The starting design was a 64-residue minibinder modelled with two helices against EACC1, an effector-associated constant component from Luteipulveratus sp. YIM 133132.

Target sequence: MEPTPIQLTIVPGSNRYDEDDERWYGQVAGLRTELASQVGLAPPSPGPPGTKGLLDETIVALGTSGAITATVEIVRMFLARDRTRTVDLVWTDAQGQERRFHATADNASDDTLTPVVESIAKQVASS

Starting design: MTEELAREQYNYNVRATRAYMAEVLKEPKTPKSARKYKRGLAELKLADKIYRINLELVKREAAA

Structure prediction before any mutation:
Amino acid sequence: MEPTPIQLTIVPGSNRYDEDDERWYGQVAGLRTELASQVGLAPPSPGPPGTKGLLDETIVALGTSGAITATVEIVRMFLARDRTRTVDLVWTDAQGQERRFHATADNASDDTLTPVVESIAKQVASS
Amino acid sequence: MTEELAREQYNYNVRATRAYMAEVLKEPKTPKSARKYKRGLAELKLADKIYRINLELVKREAAA
């Protein structure tokens, strides 16, 4: 009865910087570090070796309400500091369908993000 | 978090980053490809940093 923690894939993006810009990948590294220390990272899903998307993607484990709160806060703060930043939240729902939410500074309020992240956590509690 | 999972994540991140850097070395030597390679070096440092964070989490869980 020990469930696997819910995994949420967090994909930062930039409307301004290329992937090779130090200003960008420094921001991505900061985000990943905060998530690792405050939420806990999940191992990446196996994918083709050398896939570039894997350098930017961060998968977190949402096993507690504390992890949910921390994830929402970190993402909100990341988006609030620079309007050119975006974040895609990607997960698999209870029906096995991939879900995606595109967050920007304009739509990343607590009222918007918290229900999305809570819905993901609810899937594990319901299963 | 277990030490095995932390090591698997580290090994995966390093392997993926080195594969990326190997592809960059095949590109013409330009300022852009130099920046891509520099990113690869930064990603290796990040992989090490993340591994150390995960090991601290393993130690804290074992001590609790």

The binder's first helix lay along target loops around Pro43 and Leu54. Its second ran from an acidic patch, including the target's Asp18, Asp20 and Glu22, along a target helix bearing Tyr25, Arg32 and Ala36. All structures and effects here come from a prediction model, and real binding may differ.

Each candidate carried one binder edit and was compared with the template, the best design up to that point.

## Ile50 to methionine

Methionine in place of Ile50 was predicted to weaken binding sharply. On the second helix, the isoleucine had rested against the target's Arg32 and Leu41, but the candidate could not be placed reliably. A longer, more flexible side chain may fit this spot less well than a compact, branched one.

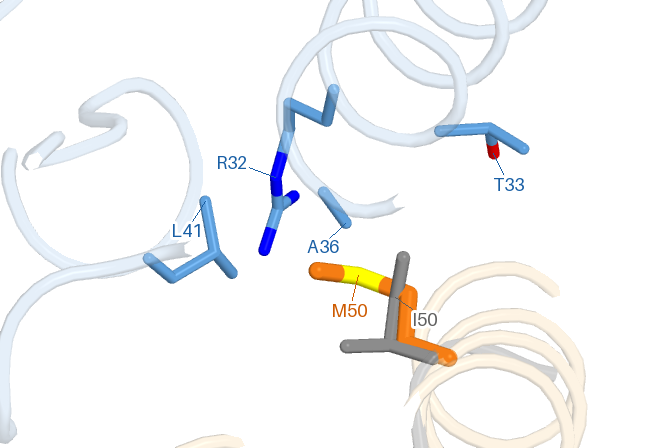
Methionine (orange) in place of Ile50 (gray), with the target's Arg32, Thr33, Ala36 and Leu41 in blue. Each close-up shows one of several predicted models, with close polar atoms joined by dashes; some don't hold up in repeat predictions, and the text doesn't count them.

## Arg39 to tyrosine

With tyrosine in place of Arg39, predicted affinity was far lower. This second-helix arginine had formed a salt bridge with the target's Asp56, hydrogen-bonded to the Glu19 backbone and leaned on Tyr25. The candidate's position was uncertain, but tyrosine lacks the positive charge that suits these acidic surroundings.

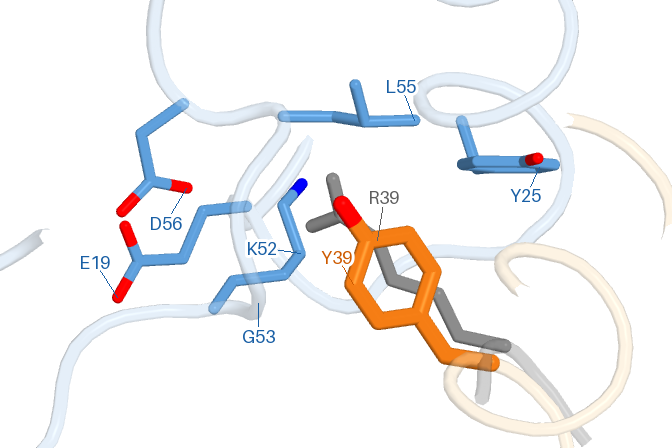
Tyrosine in place of Arg39, with the target's Glu19, Tyr25, Leu55 and Asp56.

## Lys36 to glutamate

Glutamate in place of Lys36 was predicted to impair binding severely, and no dependable binding arrangement emerged. The lysine, also on the second helix, had only grazed the target's Glu19 and Asp20. Charges act at a distance, however, so reversing this one probably turned attraction into repulsion.

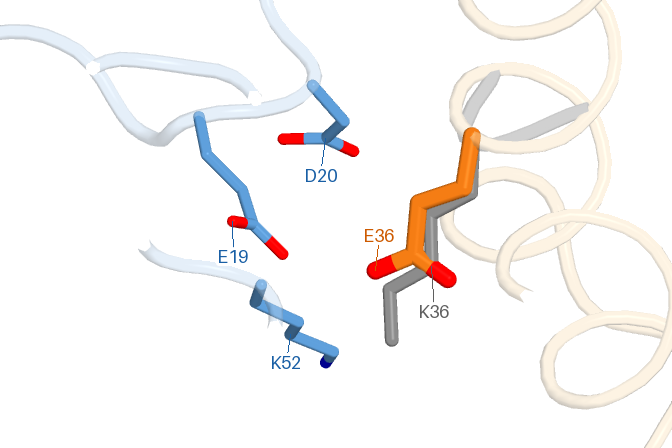
Glutamate in place of Lys36, overlaid on the template's pose, with the target's Glu19, Asp20 and Lys52.

## Glu43 to aspartate

Aspartate in place of Glu43 lowered predicted affinity. From the middle of the second helix, glutamate had reached the target's Arg32 to form a salt bridge. The shorter aspartate instead hydrogen-bonded to Tyr25 and the Leu54 backbone, while binder Tyr20 lost touch with target Leu55. The new bonds apparently did not make up for what was lost.

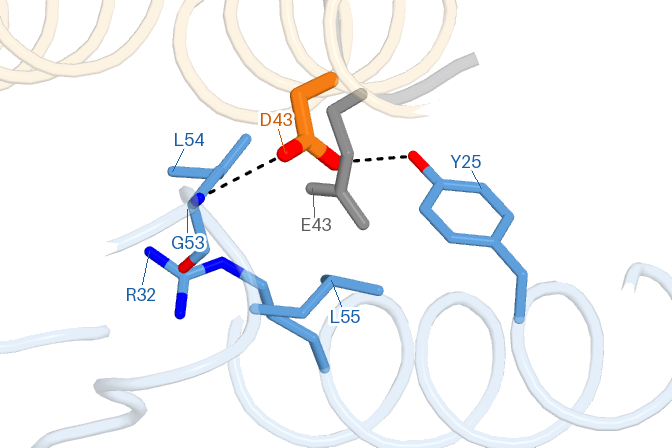
Aspartate in place of Glu43, with the target's Tyr25, Arg32, Leu54 and Leu55.

## Leu5 to tyrosine

Tyrosine in place of Leu5, early in the first helix, left predicted affinity about the same. Both side chains lay against the target's Pro43, whose ring can suit either an aliphatic or an aromatic partner. The template kept its leucine.

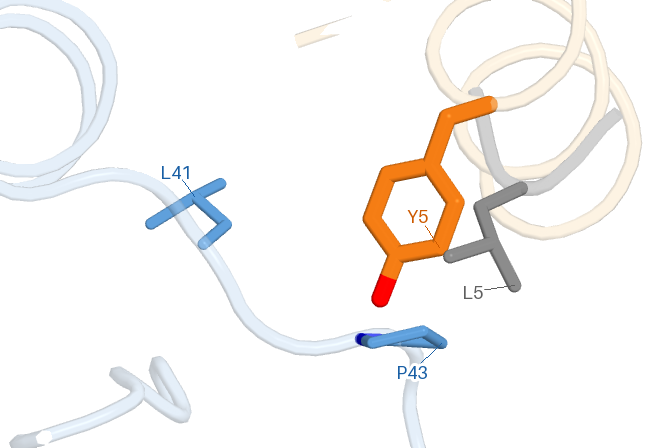
Tyrosine in place of Leu5, with the target's Leu41 and Pro43.

## Lys49 to leucine

Predicted binding was essentially unchanged by leucine in place of Lys49. Either residue merely brushed the target's Thr33 from the second helix, which suggests that the position was too peripheral for added hydrophobicity to help. The edit was not kept.

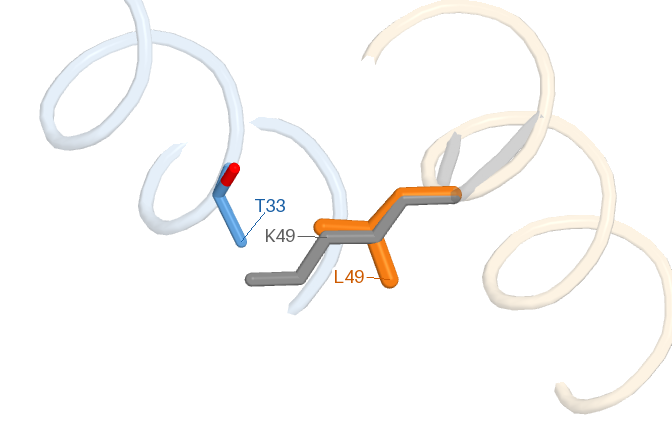
Leucine in place of Lys49, beside the target's Thr33.

## Lys32 to tyrosine

Tyrosine in place of Lys32 brought a steep fall in predicted affinity. Near the start of the second helix, the lysine had formed salt bridges with the target's Asp18 and Asp20. The model could not settle on a placement for the candidate, plausibly because a neutral ring cannot replace that charge pairing.

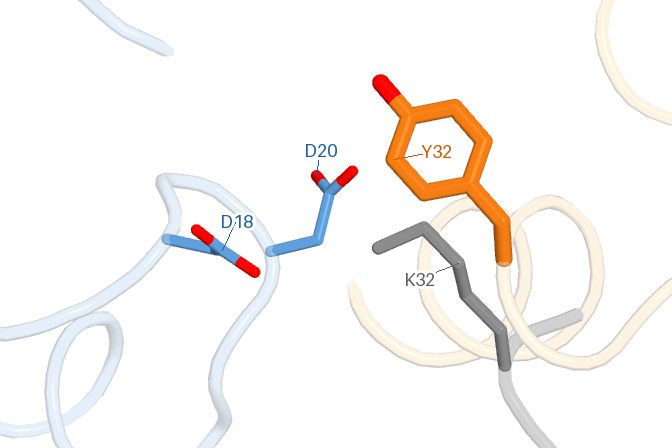
Tyrosine in place of Lys32, with the target's Asp18 and Asp20.

## Tyr12 to tryptophan

Tryptophan in place of Tyr12, on the first helix, made little difference to predicted binding. The larger ring kept tyrosine's contacts with the target's Pro44 and Leu54 and also reached Pro49. Elsewhere, binder Lys32 lost its salt bridge to target Asp18. Covering more surface brought no net benefit, and tyrosine stayed.

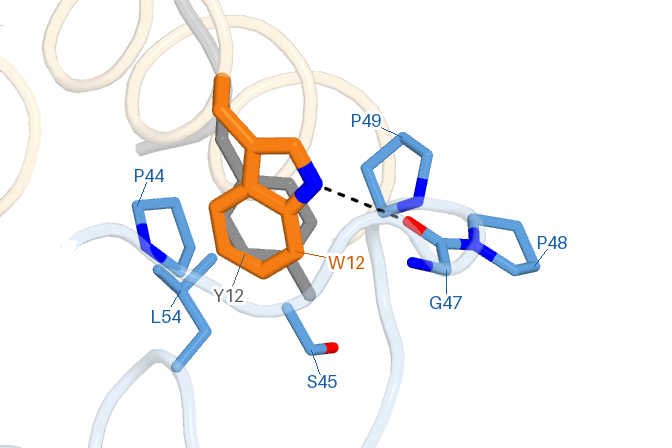
Tryptophan in place of Tyr12, with the target's Pro44, Pro49 and Leu54.

## Ile53 to leucine

Leucine in place of Ile53 was predicted to strengthen binding. Late in the second helix, isoleucine had touched the target's Ala36 and Ser37, whereas leucine sat against Thr33 and Ala36. Binder Met1 and Gln9 also gained contacts along the target's Gly40 to Pro43 loop, though Gln9 lost a hydrogen bond. Leucine branches farther from the backbone and generally favors helices, either of which may have helped. This candidate became the template.

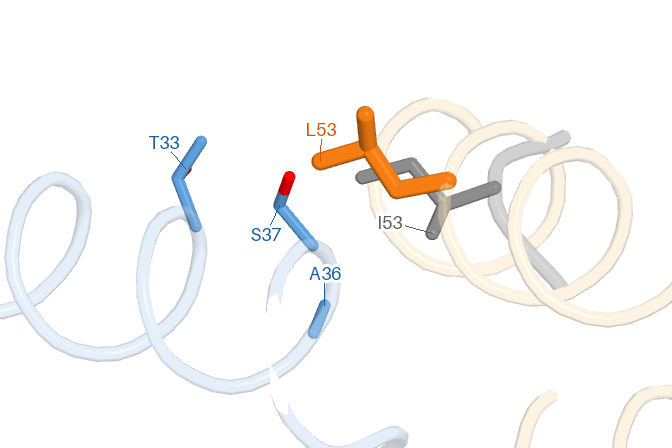
Leucine in place of Ile53, with the target's Thr33, Ala36 and Ser37.

## Glu43 to aspartate, with Leu53

On the new template, aspartate in place of Glu43 was again predicted to weaken binding. It kept glutamate's contact with the target's Leu55 but traded the Arg32 salt bridge for a hydrogen bond to Tyr25. Binder Lys32 and Arg35 also lost their salt bridges to target Asp20. Both aspartate candidates missed Arg32, suggesting that reach mattered as well as charge.

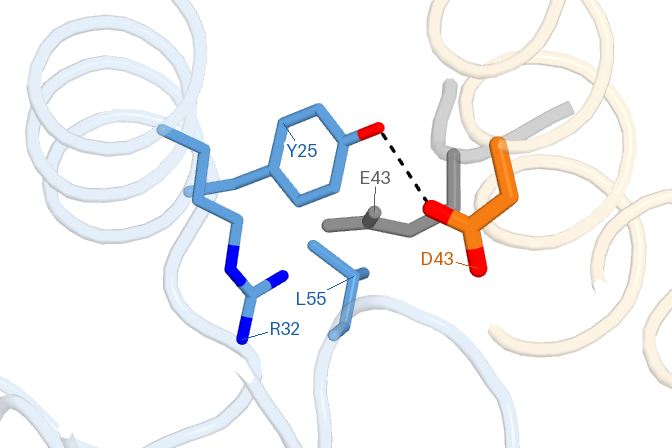
Aspartate in place of Glu43, with the target's Tyr25, Arg32 and Leu55.

## Asn54 to aspartate

Predicted affinity was much lower with aspartate in place of Asn54, and the candidate had no trustworthy placement. This second-helix asparagine had hydrogen-bonded to the backbone of the target's Leu41. Aspartate has nearly the same shape, but its side chain cannot donate a hydrogen bond, and its charge may be costly beside a nonpolar patch.

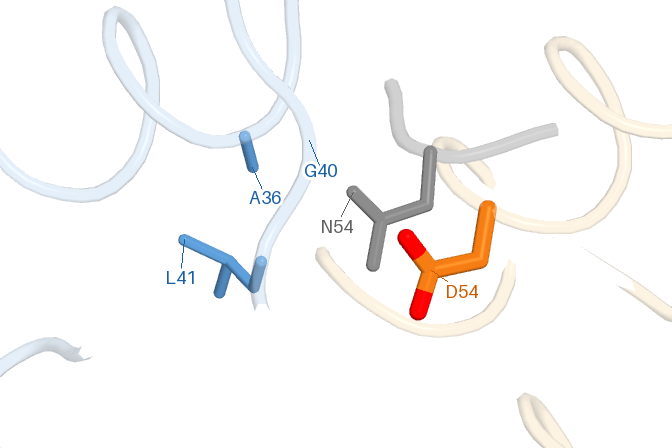
Aspartate in place of Asn54, with the target's Ala36, Gly40 and Leu41.

## Arg35 to tryptophan

Tryptophan in place of Arg35, on the second helix, was predicted to impair binding. Arginine's salt bridge with the target's Asp20 gave way to a hydrogen bond with that residue's backbone and to contacts with Glu22 and Tyr25. Binder Arg39 picked up Asp20, but binder Lys38 lost its pairing with Glu22. The acidic patch seemed to prefer positive charge to aromatic bulk.

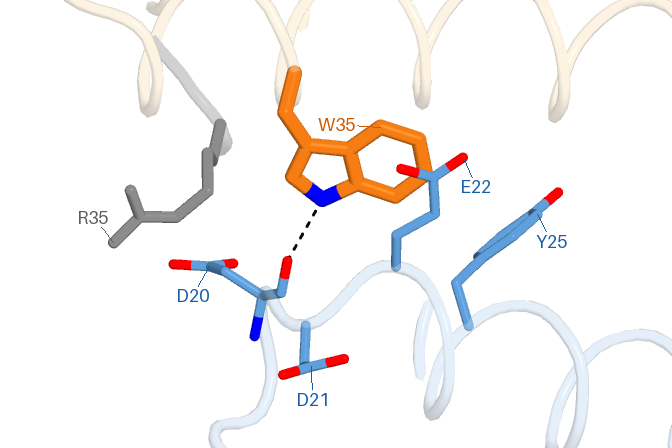
Tryptophan in place of Arg35, with the target's Asp20, Glu22 and Tyr25.

## Ile50 to tyrosine

Tyrosine in place of Ile50 was predicted to weaken binding greatly, leaving the binder's position in doubt. In this template, isoleucine nestled among the target's Arg32, Ala36 and Leu41. Together with the methionine result, this suggested a snug site that accommodates neither a longer chain nor a large ring.

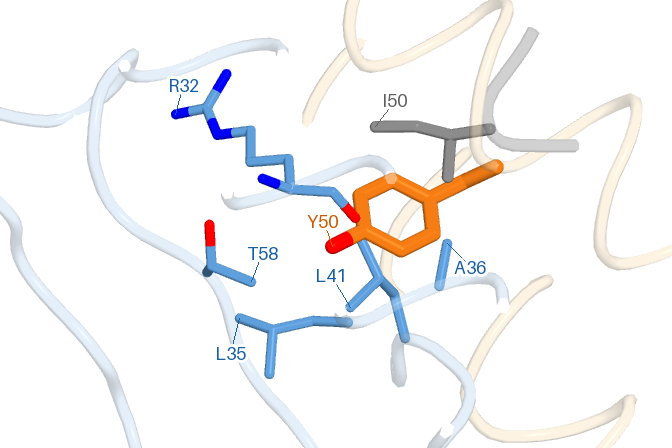
Tyrosine in place of Ile50, overlaid on the template's pose, with the target's Arg32, Leu35, Ala36 and Leu41.

## Ala16 to arginine

With arginine in place of Ala16, predicted affinity was higher. The first-helix alanine had simply touched the target's Leu54. Arginine lay along Leu55 and hydrogen-bonded to the backbone of Leu54, Leu55 and Glu57, while binder Asn13 gained a hydrogen bond to target Arg32. Arginine's long reach and hydrogen-bond donors suit exposed loop carbonyls, and this apparently outweighed its closeness to the positively charged Arg32. The edit joined Leu53 in the template.

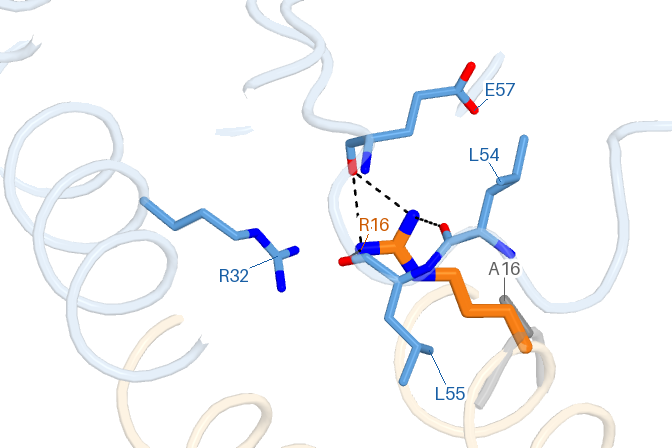
Arginine in place of Ala16, with the target's Arg32, Leu54, Leu55 and Glu57.

## Arg39 to tyrosine, with Arg16 and Leu53

Tyrosine in place of Arg39 once more gave a far lower predicted affinity. This time its contacts could be read. The ring still met the target's Tyr25, but the Asp56 salt bridge, the Glu19 backbone hydrogen bond and the Leu55 contact were gone. Aromatic contact alone appeared to be a poor substitute for arginine's several roles.

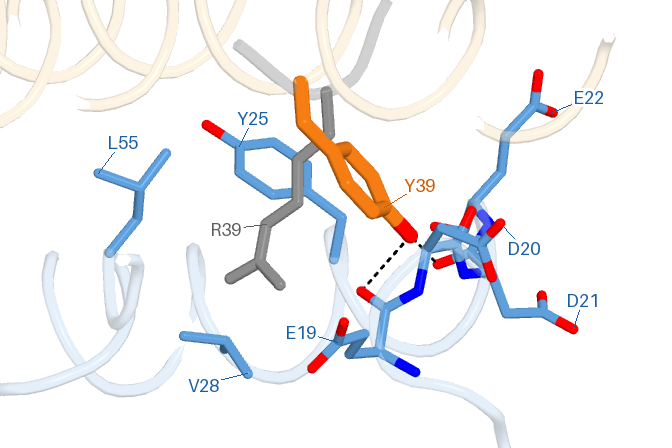
Tyrosine in place of Arg39, with the target's Glu19, Asp20, Tyr25 and Leu55.

## Glu8 to lysine

Lysine in place of Glu8, on the first helix, had no appreciable effect on predicted binding. Both residues touched the target's uncharged Pro43 and neither formed a salt bridge with the target, which may explain why charge reversal was tolerated here. Glutamate was retained.

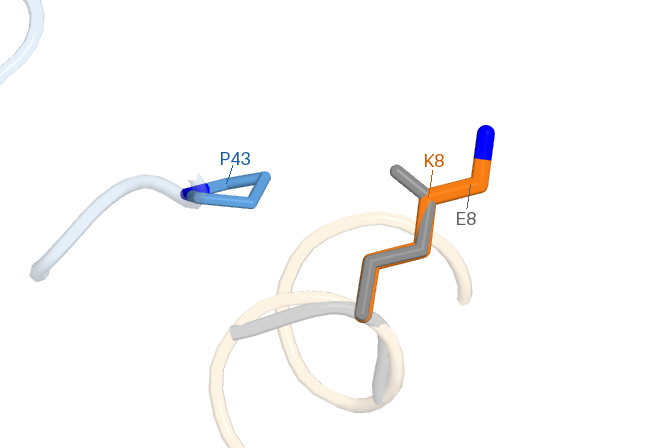
Lysine in place of Glu8, beside the target's Pro43.

## Leu46 to valine

Valine in place of Leu46 was predicted to impair binding markedly. Both residues contacted the target's Ala29 from the second helix, although binder Met1, Glu8 and Gln9 shifted their contacts along the target's Gly40 to Pro44 loop. These changes do not readily explain so large an effect. Valine's smaller size and weaker preference for helices are possible causes.

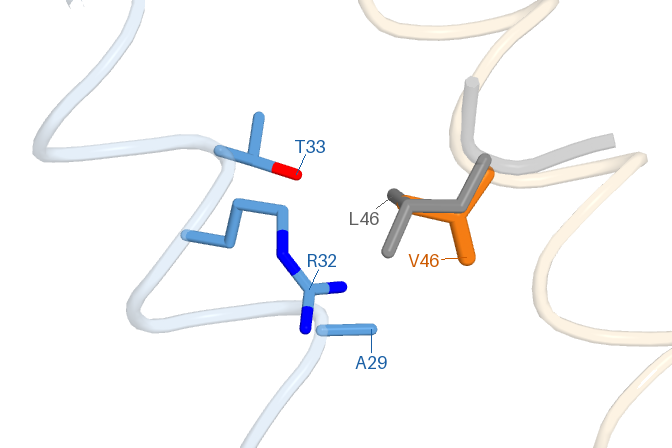
Valine in place of Leu46, with the target's Ala29, Arg32 and Thr33.

## The resulting design

The best design carried leucine in place of Ile53 and arginine in place of Ala16. Its predicted affinity was far higher than that of the starting design, and its interface was modelled with confidence.

Final design: MTEELAREQYNYNVRRTRAYMAEVLKEPKTPKSARKYKRGLAELKLADKIYRLNLELVKREAAA

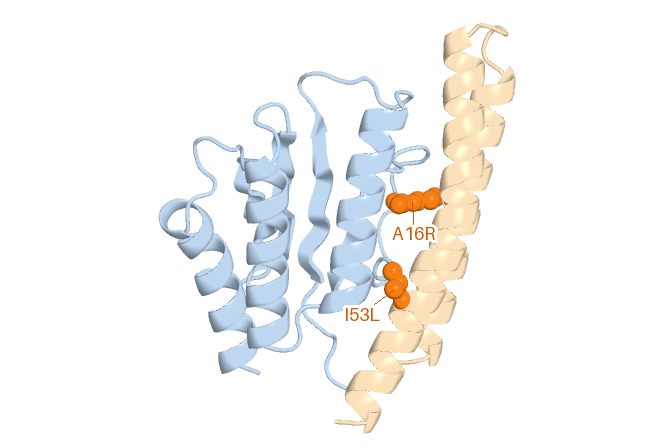
The final complex, with the target in pale blue, the binder in pale orange and the side chains of binder Arg16 and Leu53 as orange spheres.

## What this target wants

The predictions favored positive side chains facing the target's Asp18, Glu19, Asp20 and Asp56, supplied by binder Lys32, Arg35, Lys36 and Arg39. Farther along the second helix, they favored binder Glu43, long enough to reach target Arg32, and well-fitted aliphatic residues against the target helix: Leu46, Ile50 and Leu53. They also favored hydrogen-bond donors facing the target's loop backbone, with binder Asn54 at Leu41 and binder Arg16 at Leu54, Leu55 and Glu57.

Binder positions 5, 8, 12 and 49 tolerated the single alternative tried at each. The edits to avoid, by these predictions, were aromatic or acidic replacements in the positive cluster, shorter side chains at 43 or 46, longer or bulkier ones at 50, and a negative charge at 54.